# Minibinder mutations against a Caudoviricetes structural protein

The target was a structural protein from Caudoviricetes.

Target sequence: MGKPRMQLQELLKQIAANVYFQPPNNTQMKYPCIIYNREATDTEFADNSPYRHTKRYSVTVIDKNPDSPIPDKVAQLPMCAHNRFFVNDGLNHDVFSLYF

Starting binder sequence: SDDDDDKPVDRRHARAFYRELRRQARQLVREVRRSAKNQRKFRRLARKVFRALRRFRRARTYKEFYSAMFLIMLTMFLIPQLQ

In silico complex, binder last:
């Protein structure tokens, strides 16, 4: 099994066909897709410290279909929380945090 | 730092993450058990997630740790699909 990020890539590919890690701004993306970015993990929660070997990712589901099943599937991942939703250029965005 | 598959895992931090994963897995299994359409497949996946949780708890290297975590996450993703 490859590096942890590649394991996360494989996991997200079970949910959506198009998965991009930290794509450059000019990336021509296919929709629906999942975009994920590594975040700084400098915040500790009260009784639940982030595990030192796990990282926090921002995971964004982007889909033209307002009834997309993908956000619900991402929300079902353990250690995953929905942060916000917005629409831009006719595309629905659901943003999550995920520890992996 | 997290690319070295053979380094020992910090067991204190592993315990905290394990407890939260186990809590979420128990809750998920409880929520799906009654509504799963394929009870045989549900029981198989439920056994797999708890077996993977045990491997995660007992992991001594990063490779063992992340392999078990992948299995936990994958099986927990698959279980709700049986509803």

All structures and binding outcomes here were computed, not measured.

## Tyr62→Leu

Tyr62→Leu, compared with the starting baseline, was predicted to enhance affinity. In binder helix 4, tyrosine had packed against and hydrogen-bonded to target His53; leucine kept only the packing. Elsewhere, binder Asp10 gained a salt bridge to target Arg52 and a backbone hydrogen bond to His53, and binder His13 reached target Asn48. The smaller side chain may have let this target loop settle closer. The mutant became the baseline.

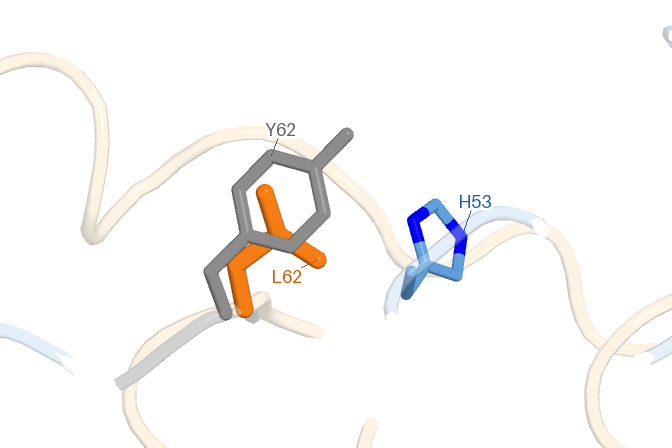
Tyr62→Leu beside target His53, with the old side chain gray, the new one orange and target residues blue. Each close-up shows one of several predicted models, with close polar atoms joined by dashes; the description keeps to bonds found in a majority of the models.

## Gln24→Lys/Leu62→Phe

The Gln24→Lys/Leu62→Phe mutant was expected to bind far more weakly than the baseline. Gln24, in binder helix 2, had touched target Pro78 and hydrogen-bonded to the Met79 backbone, while Leu62 lay against target His53. The mutant could not be placed reliably, and neither mutation could be blamed alone.

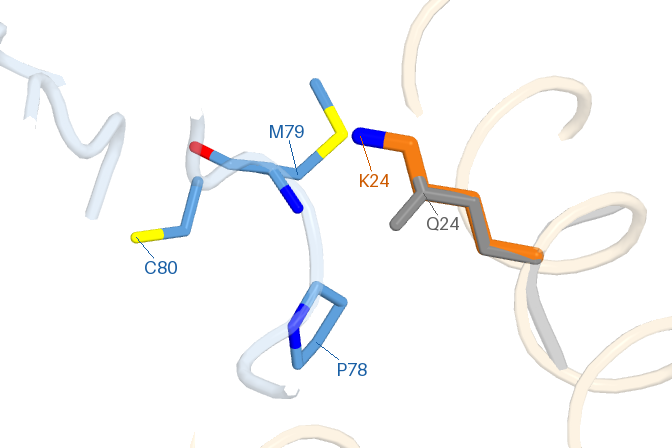
Gln24→Lys overlaid on the baseline pose, near target Pro78, Met79 and Cys80.

## Phe17→Ala

What Phe17→Ala did to predicted binding was reduce it sharply. The phenylalanine, in binder helix 2, had rested against target Tyr51, Thr54, Met79 and Tyr99. No dependable pose emerged with alanine, suggesting that this baseline relied on packing that a methyl group could not supply.

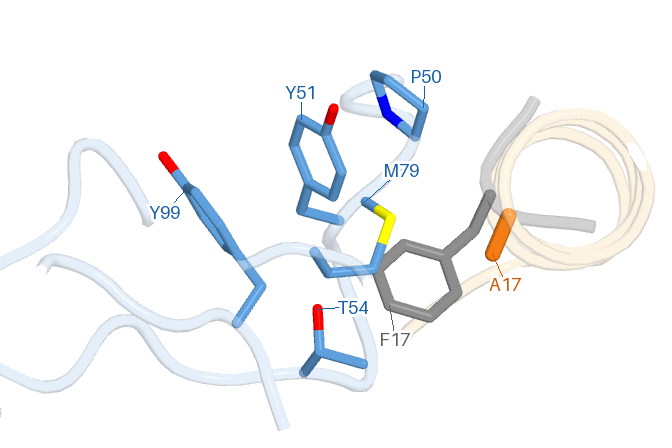
Phe17→Ala overlaid on the baseline pose, near target Tyr51, Thr54, Met79 and Tyr99.

## Phe17→Lys/Tyr66→Asn

Binding after Phe17→Lys/Tyr66→Asn was predicted to be greatly reduced. Lysine put a charge in place of the Phe17 ring. In helix 4, asparagine replaced a tyrosine that had touched target Pro4 and His53 and hydrogen-bonded to the latter's backbone. Either aromatic loss could have mattered, but the mutant's placement was too uncertain to tell.

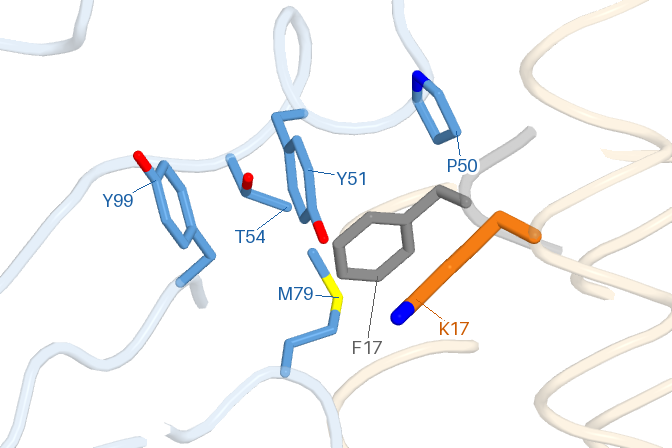
Phe17→Lys near target Tyr51, Thr54, Met79 and Tyr99.

## Pro80→Glu

When Pro80→Glu was introduced into the baseline, modelled binding was severely weakened. The proline, late in binder helix 4, had leaned on target Gln76. A negative charge may have been unwelcome there, although no trustworthy complex was available to show why.

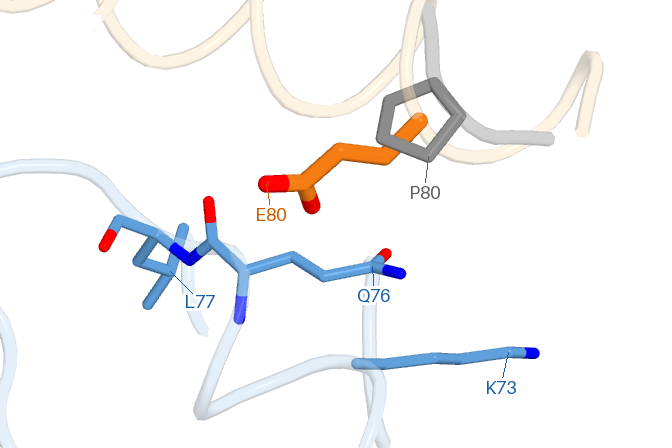
Pro80→Glu overlaid on the baseline pose, near target Lys73, Gln76 and Leu77.

## Ser67→Asp

Ser67→Asp was predicted to enhance affinity over the baseline. Serine, in binder helix 4, had only grazed target Gln7, whereas aspartate hydrogen-bonded to it. A carboxylate is a good acceptor for a glutamine amide, and this bond plausibly outweighed the lost contact between binder Ala16 and target Pro50. The mutation was carried forward.

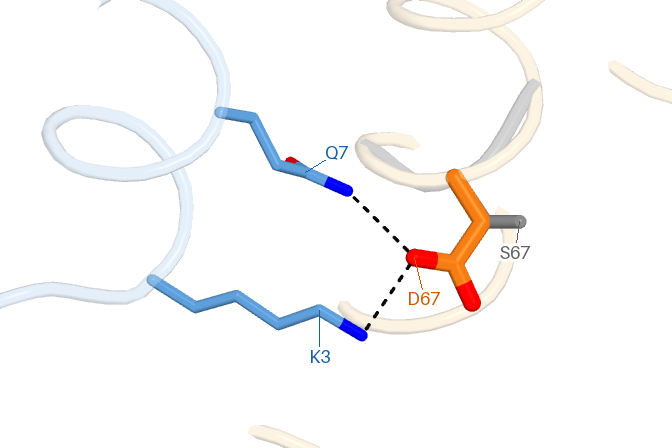
Ser67→Asp near target Lys3 and Gln7.

## Gln24→Met

The Gln24→Met mutant was expected to bind much more weakly than the baseline. Methionine lay against target Pro78 and Met79 but could not reproduce glutamine's hydrogen bond to the Met79 backbone. Binder Phe17 also lost touch with target Tyr99. In this baseline, nonpolar contact apparently made a poor substitute for that bond.

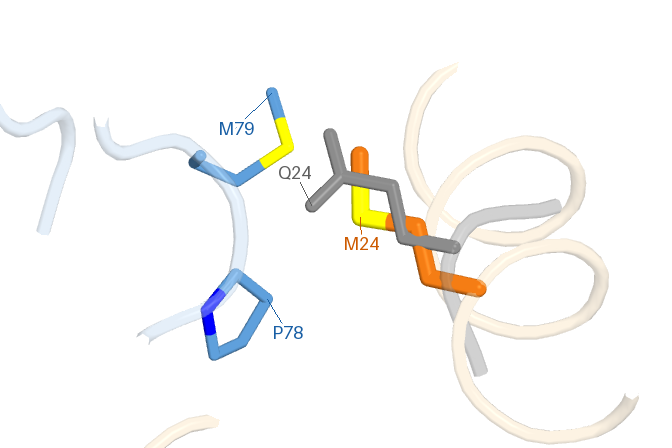
Gln24→Met beside target Pro78 and Met79.

## Asp5→Glu/Met69→Tyr

The predicted effect of Asp5→Glu/Met69→Tyr was to improve binding. Tyr69, in binder helix 4, retained methionine's packing against target Thr54 and Phe100 and added a hydrogen bond to the target's Tyr99 backbone. Glu5, in helix 1, merely brushed target Lys3, where aspartate had made no lasting contact.

Binder His13 also gained a hydrogen bond to the backbone of target Asp47, while binder Phe17 and Met73 lost contact with target Tyr99 and Met79, respectively. Tyrosine's combination of ring and hydroxyl offered a possible explanation, but the mutations were not tested separately. Both entered the baseline.

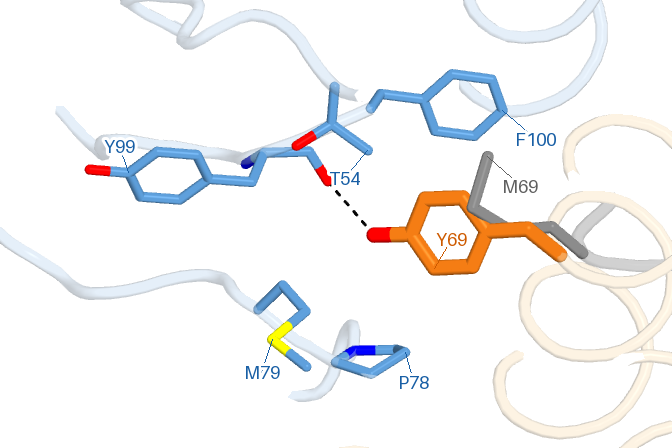
Met69→Tyr near target Thr54, Tyr99 and Phe100.

## Val9→Asp

Computed binding after Val9→Asp was essentially unchanged. Valine, in a binder loop, had scarcely reached target His53, and aspartate found no stable partner. Binder Asp10 and His13 lost hydrogen bonds, perhaps offset by binder Tyr66 gaining packing and a hydrogen bond with target Phe100. The mutation was not kept.

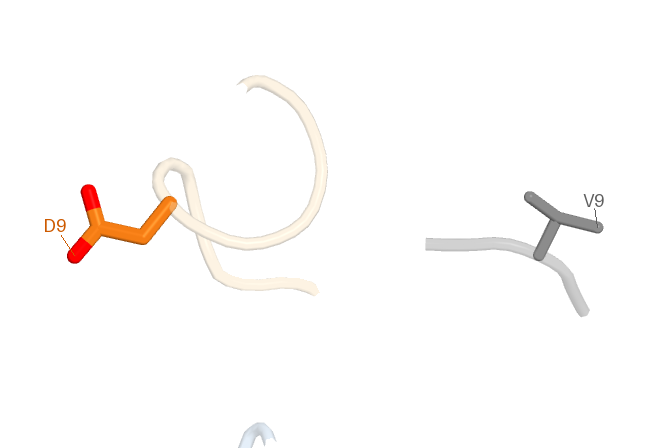
Val9→Asp with the earlier binder overlaid on the new pose and no target residue close enough to draw.

## Phe17→Ile/Asp67→Glu

When Phe17→Ile/Asp67→Glu was introduced, predicted binding was weakened. Isoleucine held none of the ring's contacts with target Tyr51, Thr54 and Met79. Glutamate kept aspartate's charge but lost the hydrogen bond to target Gln7, possibly because it was too long. Binder Asp10, His13 and Leu21 also shed contacts, so the decline had several possible sources.

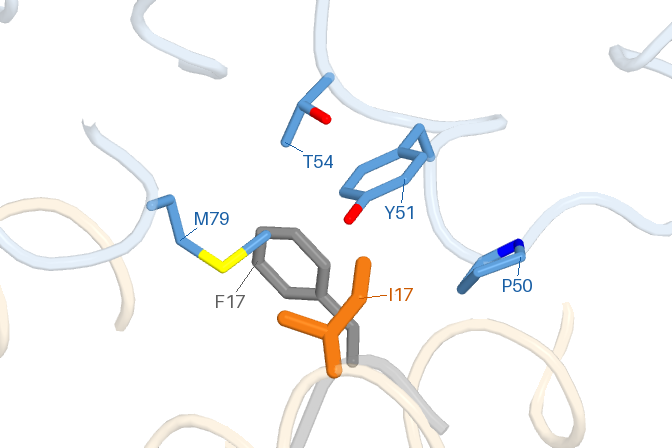
Phe17→Ile near target Pro50, Tyr51, Thr54 and Met79.

## Tyr69→Ile

Tyr69→Ile, compared with the baseline, was predicted to reduce affinity. Isoleucine still touched target Phe100 but gave up Thr54 and the hydrogen bond to the Tyr99 backbone. Binder Phe17 and Met73 regained their contacts with target Tyr99 and Met79, apparently without compensating. This single mutation supported a role for tyrosine's reach and hydroxyl.

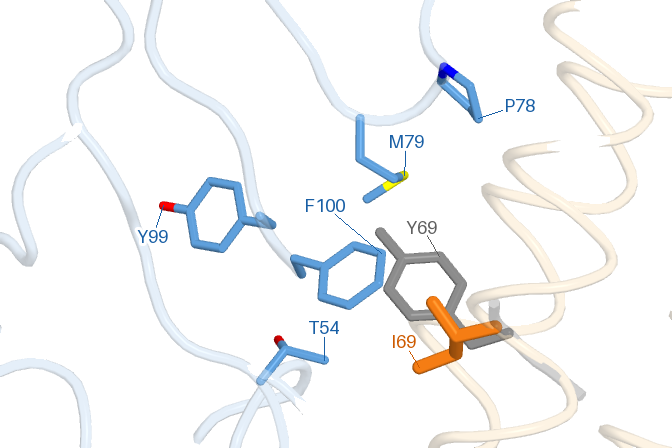
Tyr69→Ile near target Thr54, Tyr99 and Phe100.

## Glu20→Arg/Met73→Gln

The Glu20→Arg/Met73→Gln mutant was expected to bind far more weakly than the baseline. Met73, in binder helix 4, had nestled among target Leu11, Pro78 and Phe100, a nonpolar patch likely to disfavor an amide. Arginine reversed the charge of a helix 2 residue that had touched target Met79. No convincing pose was found, and the two effects remained entangled.

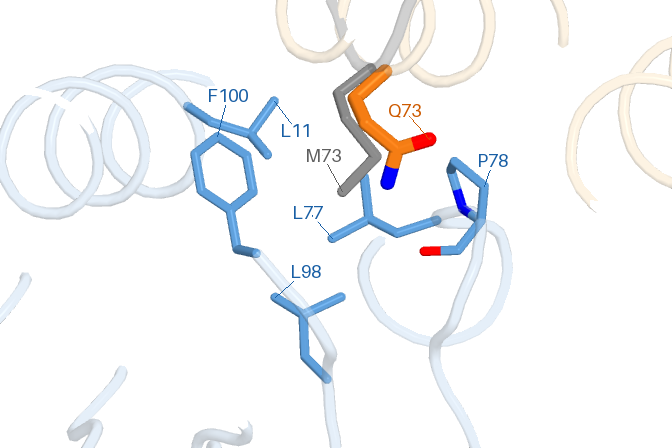
Met73→Gln overlaid on the baseline pose, near target Leu11, Pro78 and Phe100.

## Phe17→Ile/Pro80→Asn

What Phe17→Ile/Pro80→Asn did to modelled binding was improve it. Asn80 preserved the contact with target Gln76, and neighboring binder Gln81 gained a hydrogen bond to that residue. Replacing proline may have let the end of helix 4 adjust.

Ile17 only skimmed target Arg52, however, and binder Glu20, Leu21 and Gln24 all lost their interactions with target Met79. The contacts therefore did not fully explain the gain, though Phe17 proved replaceable in this setting. Both mutations were carried forward.

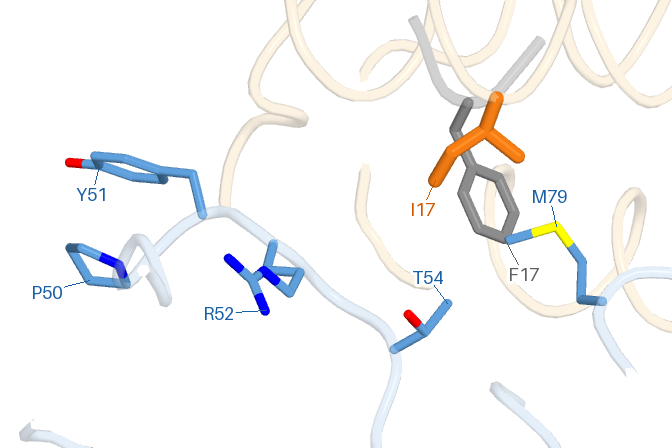
Phe17→Ile near target Tyr51, Arg52, Thr54 and Met79.

## Gln24→Arg

Binding after Gln24→Arg was predicted to stay about the same. Arginine rested against target Pro78 as glutamine had. The hydrogen bond to target Met79 was already absent, which may explain why this replacement was tolerated when methionine earlier was not. The baseline kept glutamine.

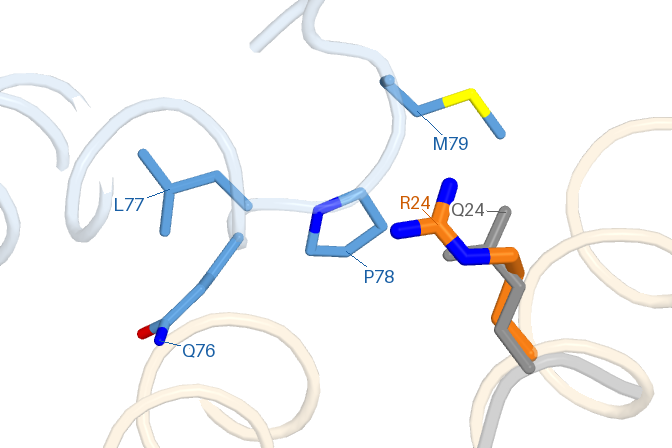
Gln24→Arg near target Gln76, Leu77, Pro78 and Met79.

## Met73→Phe/Leu74→Ile

When Met73→Phe/Leu74→Ile was introduced into helix 4, computed binding was greatly weakened. Phe73 kept methionine's partners and added target Leu77, Met79 and Leu98, while Ile74 held target Gln14 but lost Leu11. Binder Phe70 also left Leu11, and binder Asp67 lost its hydrogen bond to target Gln7. The bulky ring, the branched isoleucine or both may have shifted the helix, gaining local contact at the expense of overall fit.

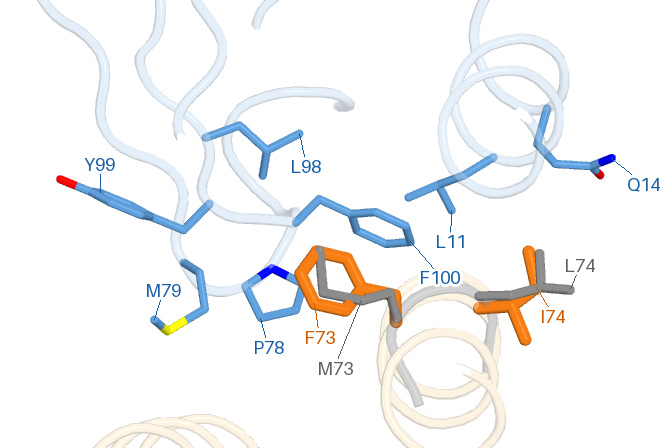
Met73→Phe/Leu74→Ile near target Leu11, Gln14, Pro78, Met79, Leu98 and Phe100.

## Asp10→Gly/Tyr69→Asp

Asp10→Gly/Tyr69→Asp was predicted to reduce affinity drastically relative to the baseline. Asp10 had held target His53 through packing and a backbone hydrogen bond, and glycine may have loosened that binder loop. Asp69 put a short, charged side chain where a ring had met target Thr54, Tyr99 and Phe100. Without a reliable pose, neither explanation could be confirmed.

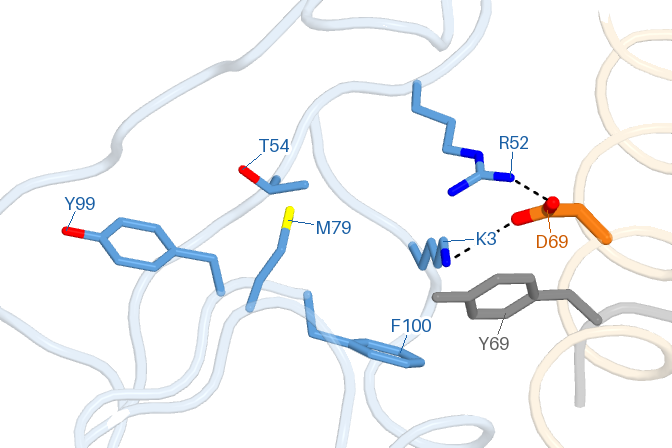
Tyr69→Asp near target Thr54, Met79, Tyr99 and Phe100.

## Final design and what the predictions favored

The best design carried Asp5→Glu/Phe17→Ile/Tyr62→Leu/Ser67→Asp/Met69→Tyr/Pro80→Asn. Its interface was confidently modelled, and it was predicted to bind far better than the starting binder.

Final binder sequence: SDDDEDKPVDRRHARAIYRELRRQARQLVREVRRSAKNQRKFRRLARKVFRALRRFRRARTLKEFYDAYFLIMLTMFLINQLQ

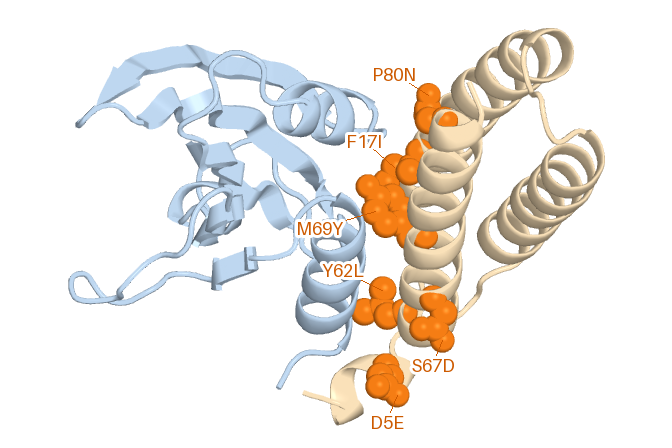
The final complex, with the target pale blue, the binder pale orange and side chains that differ from the start as orange spheres.

The predictions favored an interface carried by binder helix 4. Its hydrophobic Phe70, Met73, Leu74, Met76 and Phe77 covered the target surface around Leu11, Ile15, Pro78 and Phe100. Hydrogen bonds bordered this core: binder Tyr66 and Tyr69 reached the target backbone at His53 and Tyr99, and binder Asp67 and Gln81 reached target Gln7 and Gln76. Leucine suited binder position 62, and neutral asparagine suited position 80 when paired with Ile17.

The predictions disfavored alanine at 17, isoleucine at 69, glutamate at 80, and methionine at 24 while glutamine there still bonded to the target backbone. Paired mutations also argued, less directly, against charge at 17 or 69, a longer acid at 67, and polar or bulkier replacements for Met73.